# Side-chain changes in an antibody Fv modelled against an ATP synthase delta/epsilon domain

The target is the ATP synthase F1 complex delta/epsilon subunit N-terminal domain-containing protein from an unclassified Candidatus Omnitrophota.

Target sequence (residues cited without a prefix): MAPSYKLRVITPHGEAYSGDVTHTLLPAEDGLVGVLAHHAPYVTSSQGGPLRIRETDGSEKVFRVGIGFFEVAHNEATFLTQSFTSTLSH

Starting Fv (heavy chain H: and light chain L:, each numbered sequentially): VH: DVKLVESGGGLVKLGGSLKLSCAASGFTFERNWMSWVRQTPEKRLELVAVIMRTGVPIYYPDTVKGRFTISRDNAQNTLYLQMSSLKSEDTALYYCARIELKYGLLLAYWGQGTTLTVSS VL: DVVMTQTPLSLPVSLGDQASISCRSSQSLTYEGEEASLHWYLQKPGQSPKLLIYKVSNRESGVPDRFSGSGSGTDFTLKISRVEAEDLGVYFCSQNNLVPITFGGGTKLEIK

This is the structural model for those sequences.
Amino acid sequence: MAPSYKLRVITPHGEAYSGDVTHTLLPAEDGLVGVLAHHAPYVTSSQGGPLRIRETDGSEKVFRVGIGFFEVAHNEATFLTQSFTSTLSH
Amino acid sequence: DVKLVESGGGLVKLGGSLKLSCAASGFTFERNWMSWVRQTPEKRLELVAVIMRTGVPIYYPDTVKGRFTISRDNAQNTLYLQMSSLKSEDTALYYCARIELKYGLLLAYWGQGTTLTVSS
Amino acid sequence: DVVMTQTPLSLPVSLGDQASISCRSSQSLTYEGEEASLHWYLQKPGQSPKLLIYKVSNRESGVPDRFSGSGSGTDFTLKISRVEAEDLGVYFCSQNNLVPITFGGGTKLEIK
């Protein structure tokens, strides 16, 4: 069973996503960055773009995030962003 | 019980420096984002700084940027505010506050505050 | 920054009265399908602010049901159906829909 961590995506309206994930691919300042469980403390800014996650059941979801900040520490990750939308949009 | 105890306030001359501390207990400090909020003598509330768990500041208002530095020591469960080039408008009661991210940057738990007075 | 304007600045009441406090924002706080991140605090004399209402209308644990919040867009209201002595103090609204978090100027609820 792949190791997991808690991911929260926070917008001004509150918690837009909360779940246990095995991988997050996020749009960091210099490109896409992958984060696995038990990652060393890490912070980056984001100009926005695609956020791809793999949940513990193996499913993958893709969202679009706006400008913000990502932090992981103590096996918990938070993406603070101005916007969060499903890729089901047109 | 969440407990936040600020200290280090006092009387400081214009242009002086002072470092505030906030001792935290009753929760896992290193897992929480923290902030400083000040209340002016006119009772107006103003966010002063926000810091992530990792010790990276993410916010200062223009009125304090370059003069104030938020920092934390997770081993000692302590939040700090280093203030320099103090101005009369910095006179305020300074609160340490824990952020609840579930509802955005919600300032749900506040300490009792420590007073800074800047005199000429 | 989003400016939050509270009215009135002082609200003298008799115990048992209904009280109503207004908070207006300089920009809309309504986001599609979501309640605004508009919160209310009560600061009792000699105490720090304490969260009363979050996201417009949700009472924090332990807050009596005589407190209610409502509003949308730029106009928000806190009502107290029957004022009790323990309700006296200064009420603040705040928004964190838009960075930075900003606060209203406060409304002092006091006995006339």
């Amino acid at each position: 069973m792949a190791p997991s961590y808690k991911l929260r995506v926070i917008t001004p309206h509150g918690e837009a996503y909360s779940g246990d994930v095995t991988h997050t691919l996020l749009p960091a300042e210099d490109g896409l960055v992958g984060v696995l469980a038990h990652h060393a403390p890490y912070v980056t800014s984001s100009q926005g773009g695609p956020l791809r996650i793999r949940e513990t059941d193996g499913s993958e979801k893709v969202f679009r995030v706006g400008i913000g900040f990502f932090e992981v520490a103590h096996n918990e990750a938070t993406f603070l962003t101005q916007s969060f939308t499903s890729t089901l949009s047109h | 019980d969440v407990k936040l105890v600020e200290s280090g306030g006092g009387l400081v001359k214009l242009g002086g420096s002072l470092k505030l501390s906030c001792a935290a207990s009753g929760f896992t400090f290193e897992r929480n984002w923290m902030s400083w909020v000040r209340q002016t003598p006119e009772k107006r509330l103003e966010l002063v700084a926000v810091i992530m768990r990792t010790g990276v500041p993410i916010y200062y208002p223009d009125t304090v940027k370059g003069r104030f530095t938020i920092s934390r020591d997770n081993a000692q469960n302590t939040l700090y505010l280093q203030m320099s080039s103090l101005k009369s408008e910095d006179t305020a009661l300074y609160y340490c506050a824990r952020i609840e991210l579930k509802y955005g940057l919600l300032l749900a738990y506040w300490g009792q505050g420590t007073t800074l007075t800047v005199s000429s | 920054d989003v400016v939050m304007t509270q009215t009135p600045l002082s609200l003298p009441v008799s115990l048992g009265d209904q009280a109503s406090i207004s908070c207006r924002s300089s920009q809309s706080l309504t986001y599609e399908g979501e309640e605004a991140s508009l919160h209310w605090y009560l600061q009792k004399p000699g105490q720090s602010p304490k969260l009363l209402i979050y996201k417009v209308s949700n009472r924090e644990s332990g807050v009596p049901d005589r407190f209610s919040g409502s509003g949308s867009g730029t106009d928000f209201t806190l009502k107290i159906s029957r004022v009790e002595a323990e309700d006296l103090g200064v009420y603040f609204c705040s928004q964190n829909n838009l960075v930075p978090i900003t606060f209203g100027g406060g409304t002092k609820l006091e006995i006339k």

All structures and binding outcomes described here come from computational prediction, not measurement.

## Step 1: H:A108→G + L:E35→K + L:N96→T + L:N97→T

The modelled interface deteriorates, so the starting design remains the reference. Originally, the light-chain residues only graze the target's P12–H13 loop, and H:A108 has no steady contact. The variant cannot be docked with confidence, a loss that such marginal contacts do not explain.

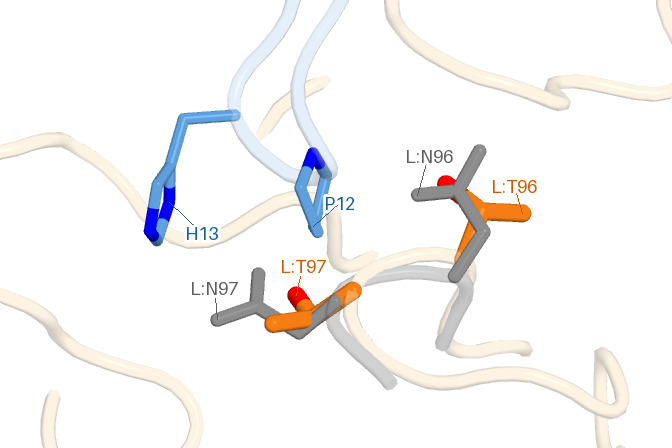
L:N96→T + L:N97→T overlaid on the earlier pose near P12 and H13, with old side chains gray, new ones orange and target residues blue. Throughout, dashed lines are the polar contacts of just the one model drawn; the text follows the consensus of the predictions, so the two can differ.

## Step 2: H:R31→Q + H:R53→Q + H:L101→S + H:G104→N

Predicted affinity decreases sharply, and the changes are dropped. In the reference, H:R31 forms a salt bridge with E76, H:R53 bridges to E71 and E76, and H:L101 packs against I10. No reliable pose remains. Neutral glutamines cannot supply the charge pairing, although the CDR-H3 changes may also contribute.

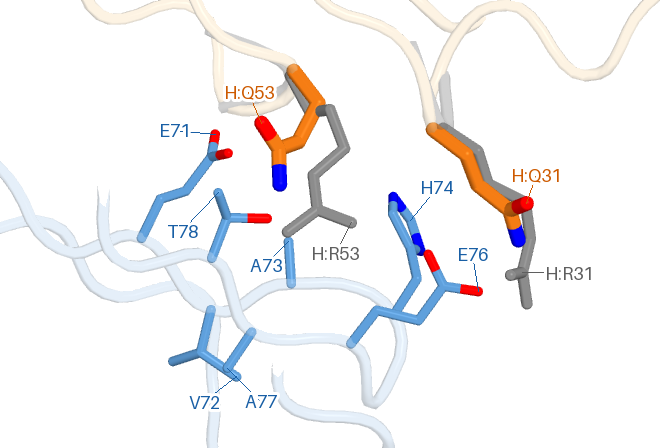
H:R53→Q + H:R31→Q overlaid on the earlier pose near E71, H74 and E76.

## Step 3: H:W33→Y + H:L105→Y + L:E34→L + L:S37→P

The modelled interaction gets stronger, and this variant becomes the reference. H:Y33 keeps the tryptophan's hydrogen bond to E71 and its packing on L80, while H:Y105 only brushes the target. In CDR-L1, L:L34 now rests on H13, and L:P37 trades serine's hydrogen bond to the P12 backbone for packing on P12 and H13. H:K102 loses its backbone pairing with E15. Nonpolar cover for the target loop plausibly helps, but no change is isolated.

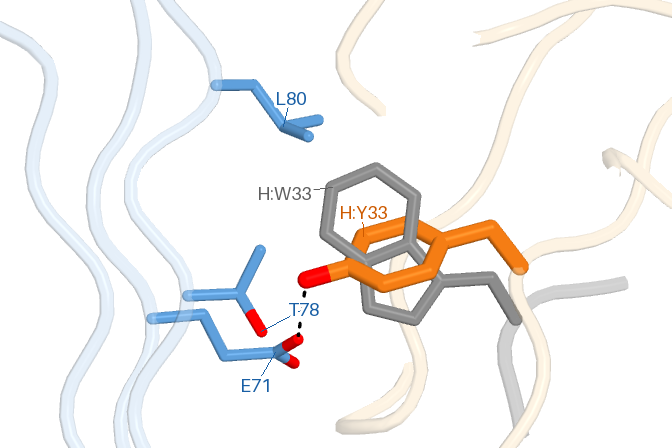
H:W33→Y beside E71, T78 and L80.

## Step 4: L:N97→W + L:P100→Q

This pair is predicted to be advantageous and is carried forward. In CDR-L3, tryptophan lies against Q82, which asparagine hardly reached; position L:100 has no steady contact before or after. H:Y105 also settles onto L80 and hydrogen-bonds to the backbones of I10 and T81, which may account for part of the gain.

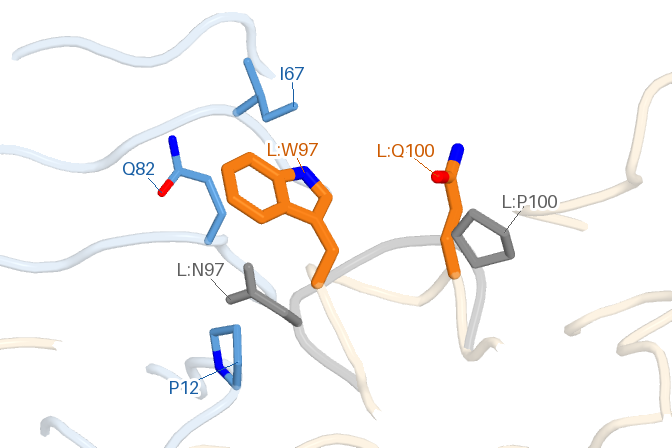
L:N97→W + L:P100→Q with P12, I67 and Q82.

## Step 5: H:Y105→M + L:V99→Y

Predicted affinity is essentially unchanged, and the reference stands. Methionine keeps the L80 contact but lacks tyrosine's backbone hydrogen bonds and its packing along I10–P12. Meanwhile, L:Y99 packs against F69, which valine only skimmed. A gain at one site may offset a loss at the other.

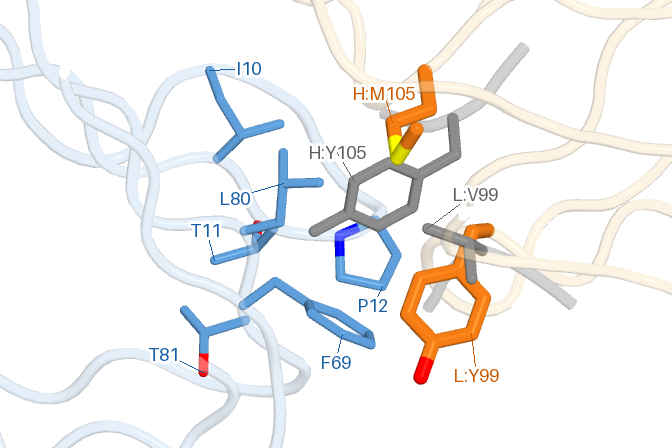
H:Y105→M + L:V99→Y among I10, P12, F69, L80 and T81.

## Step 6: H:T54→N + L:L29→Q

By the model, this variant is far less likely to bind, and it is discarded. H:T54 in CDR-H2 hydrogen-bonds to E71, whereas asparagine makes only glancing contact with E29 and D30. The neighboring H:R53 loses its salt bridge to E76, and H:M52 leaves V43. Because L:L29 has little target contact to lose, a disturbed CDR-H2 is the likelier cause.

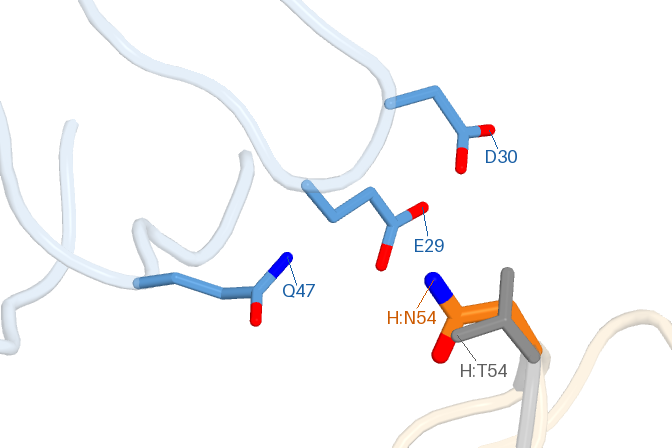
H:T54→N near E29, D30 and Q47, with the old binder overlaid on the new pose.

## Step 7: L:W97→N + L:V99→W

The pair is predicted to be tolerated but brings no clear gain, so it is not adopted. L:N97 hydrogen-bonds to Q82 instead of packing on it. L:W99 covers F69 and L80, while its neighbor L:L98 loses L80 and T81. CDR-L3 seems to redistribute its contacts without net benefit.

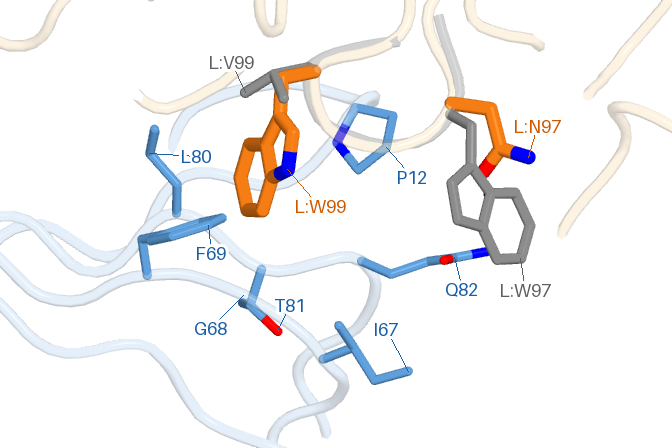
L:V99→W + L:W97→N with F69, L80, T81 and Q82.

## Step 8: L:P37→W

This change is predicted to be severely damaging and is rejected. The compact proline sits against P12; with tryptophan, the model finds no dependable pose. The indole is probably too large for a position so close to the target loop.

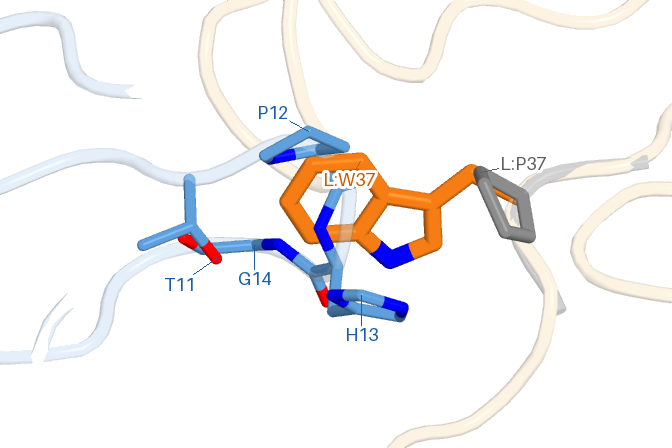
L:P37→W overlaid on the earlier pose beside T11–G14.

## Step 9: H:L101→G

The modelled interaction gets weaker, so leucine stays. From CDR-H3, it packs against the strand residues I10 and L80, whereas glycine merely grazes I10, G14 and E15. The loss likely reflects an uncovered hydrophobic patch, perhaps together with a more flexible loop.

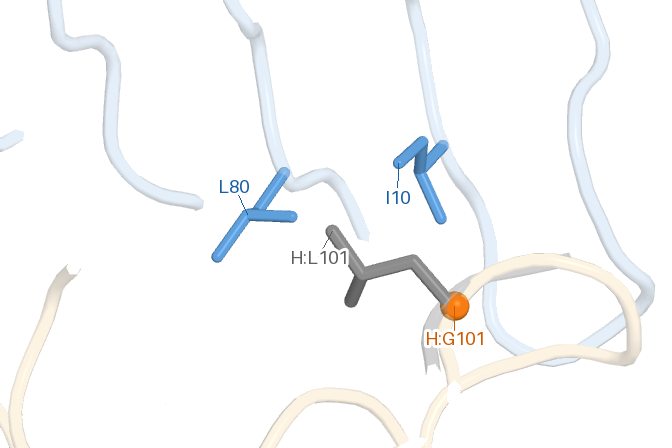
H:L101→G beside I10 and L80.

## Step 10: H:G104→M

The modelled interface deteriorates markedly, and glycine is retained. Methionine packs against P12, H13 and G14, which glycine only skirts. However, H:Y105 loses its hydrogen bond to the T81 backbone, and L:K55 loses its own to the H13 backbone. The added side chain appears to crowd out better interactions.

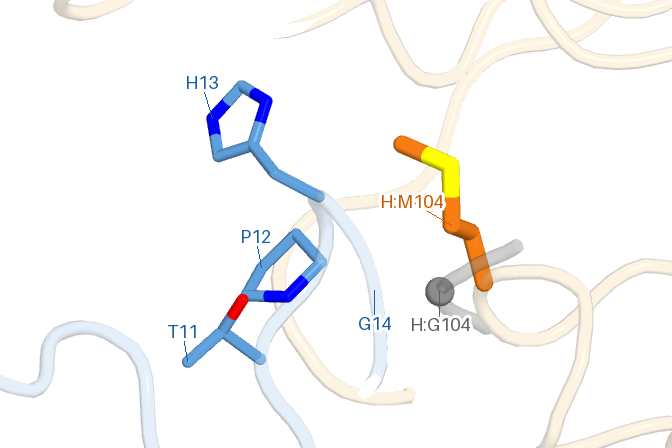
H:G104→M next to T11–G14.

## Step 11: H:M52→L

Predicted affinity increases, making this variant the reference. Like methionine, leucine packs on V43 and E71. H:Y33 gains packing on E71, while H:T54 loses its packing and backbone hydrogen bond there. These contacts do not clearly explain the gain, though a branched, less flexible side chain may fit the strand surface better.

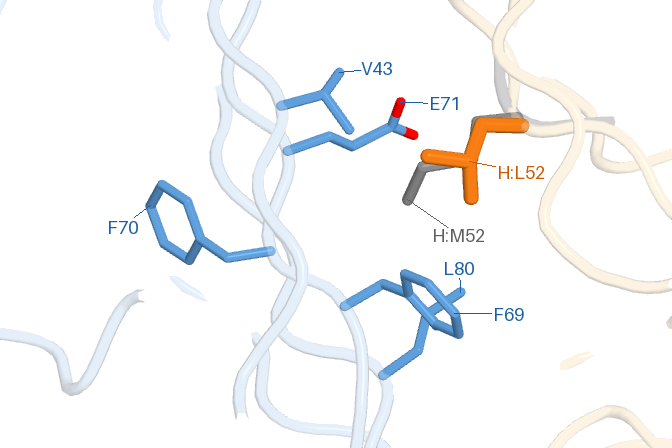
H:M52→L among V43, F69, E71 and L80.

## Step 12: H:R31→K + L:N96→S

The modelled interface improves, and both changes join the reference. Lysine preserves the CDR-H1 salt bridge to E76, and serine, like asparagine, scarcely meets P12. Elsewhere, H:T54 regains its backbone hydrogen bond with E71, and L:Y31 adds a hydrogen bond to T11 and packing on P12. The benefit may be indirect and cannot be assigned to either change.

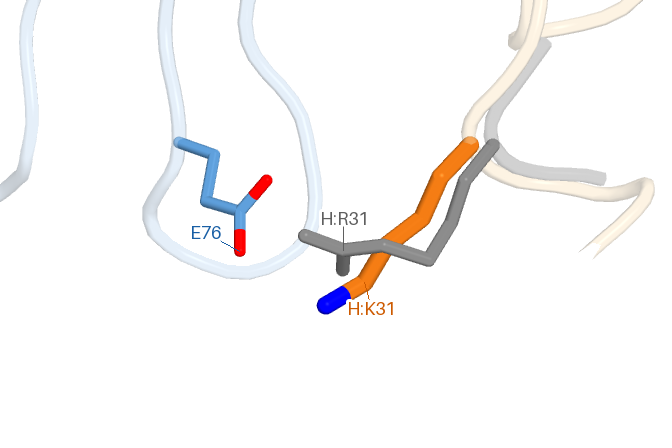
H:R31→K facing E76.

## Step 13: H:R53→K + H:I58→F + H:Y105→S + L:Y31→L

The modelled interaction gets much weaker, and the reference is kept. H:K53 still forms hydrogen bonds, but lacks arginine's salt bridges to E71 and E76. H:S105 has no steady contact, and L:L31 retains H13 but loses T11, P12 and S83. H:F58 packs on F69 as isoleucine does. The losses at H:53, H:105 and L:31 could all contribute.

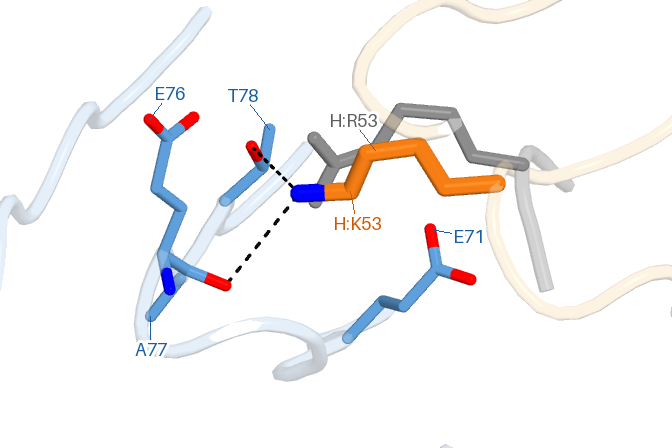
H:R53→K with E71, E76 and T78.

## Step 14: H:Y33→D + L:E35→P + L:P37→L + L:K55→Y

Predicted affinity falls steeply, and none of the changes is kept. No credible pose is found. Aspartate would place a negative charge near E71, where tyrosine makes a hydrogen bond. The light-chain changes also replace the residues holding P12 (L:P37) and H13 (L:K55), so either side of the interface could be responsible.

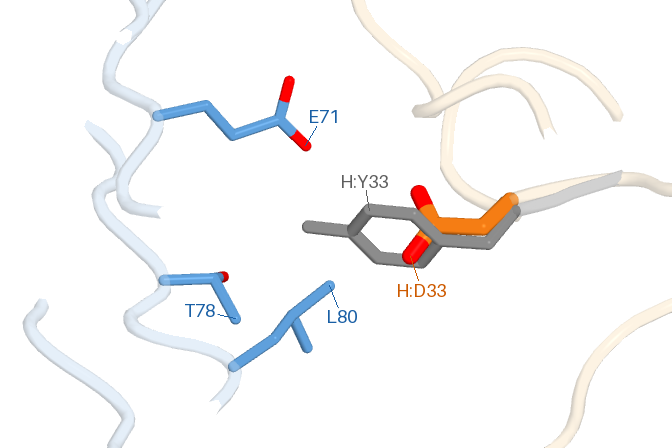
H:Y33→D overlaid on the earlier pose near E71, T78 and L80.

## Step 15: H:Y33→V + H:I58→F + H:L101→D + L:E35→D

The model rates this variant much less likely to bind, leaving the reference in place. H:V33 barely reaches E71 and L80 and cannot replace tyrosine's hydrogen bond. H:D101 gains a salt bridge to R8 and keeps I10, but loses L80. H:F58 stays on F69, and L:D35 makes a backbone hydrogen bond with H13. The new polar contacts apparently do not make up for the lost hold on E71 and L80.

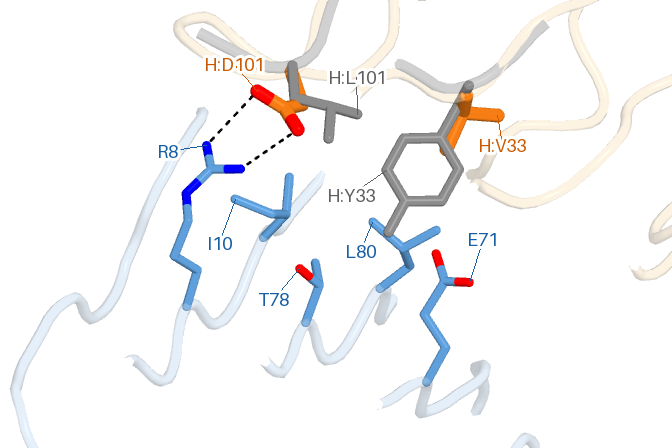
H:L101→D + H:Y33→V among R8, I10, E71 and L80.

## Step 16: H:R53→E + H:L101→W + L:Y31→E + L:P37→T

This combination is predicted to be highly damaging and is set aside. H:E53 replaces arginine's salt bridges with a like charge close to E71, a plausible source of repulsion. L:E31 hydrogen-bonds to H13 but gives up tyrosine's broader contacts. H:W101 still covers I10 and L80, and L:T37 packs on P12 and H13, so these changes are less obviously harmful.

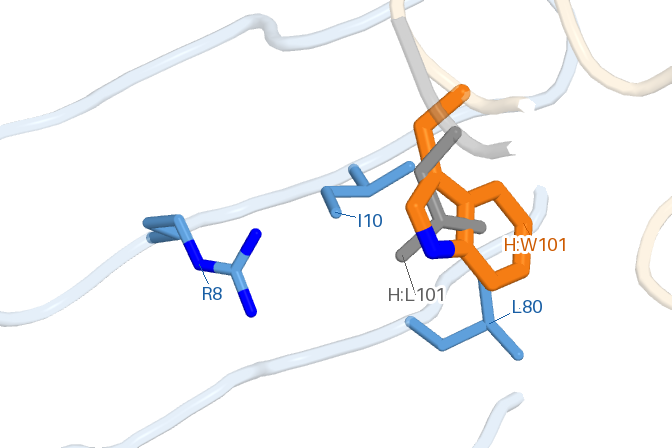
H:L101→W beside R8, I10 and L80.

## Step 17: H:L101→Y + H:G104→N

The modelled interface deteriorates greatly, and the reference is unchanged. The variant cannot be placed reliably. Both changes enlarge CDR-H3, where leucine covers I10 and L80 and glycine lies along T11–G14. Crowding at H:104 would agree with step 10, though the tyrosine's share is unresolved.

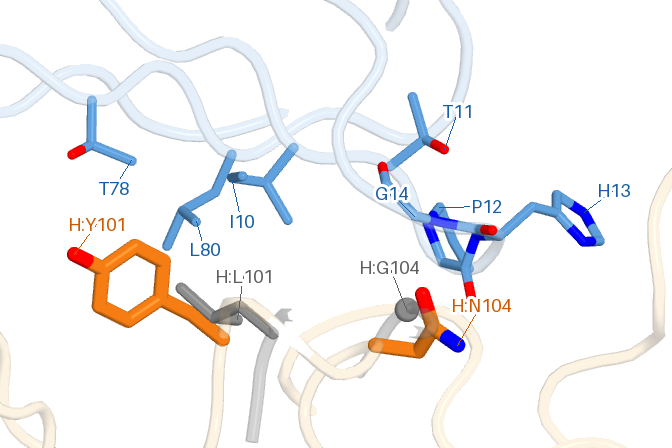
H:L101→Y + H:G104→N overlaid on the earlier pose near I10–G14 and L80.

## Final design and target preferences

The best design is the step 12 variant, which combines the changes from steps 3, 4, 11 and 12. Its interface is modelled with confidence, and it is predicted to be far more likely to bind than the starting Fv.

Final sequence: VH: DVKLVESGGGLVKLGGSLKLSCAASGFTFEKNYMSWVRQTPEKRLELVAVILRTGVPIYYPDTVKGRFTISRDNAQNTLYLQMSSLKSEDTALYYCARIELKYGYLLAYWGQGTTLTVSS VL: DVVMTQTPLSLPVSLGDQASISCRSSQSLTYEGLEAPLHWYLQKPGQSPKLLIYKVSNRESGVPDRFSGSGSGTDFTLKISRVEAEDLGVYFCSQSWLVQITFGGGTKLEIK

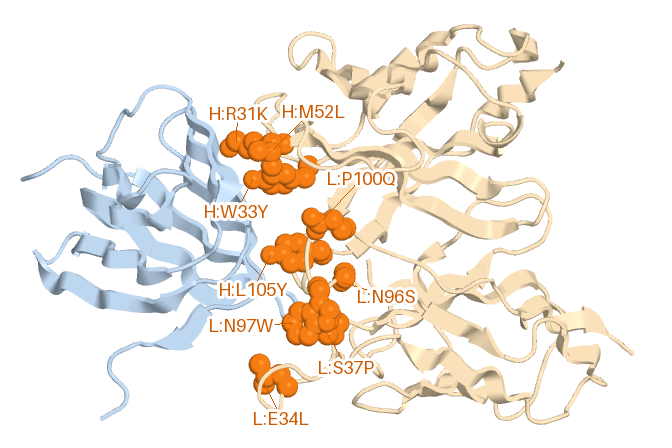
The whole final complex, with the target pale blue, the binder pale orange and side chains that differ from the start as orange spheres.

At the acidic pair E71 and E76, the predictions favor positive charge from H:K31 and H:R53, with hydrogen bonds to E71 from H:Y33 and H:T54. On the hydrophobic strand surface, they favor aliphatic side chains: H:L52 and H:V56 on V43, H:I58 on F69, H:L101 on I10 and L80, and L:L98 on F69 and L80.

Around the P12–H13 loop, the preferred residues are tyrosines that both pack and hydrogen-bond (H:Y105 and L:Y31), nonpolar L:L34 and L:P37, and L:K55 reaching the H13 backbone. CDR-L3 tolerates some rearrangement of its aromatic residues.

Single changes argue against a bulky side chain at H:104 or L:37 and against removing the side chain at H:101. Combined changes suggest, less directly, avoiding acidic residues facing E71, loss of charge at H:31 or H:53, and replacement of H:T54. Added contacts are not predicted to help when they come at the cost of the existing hold on the target.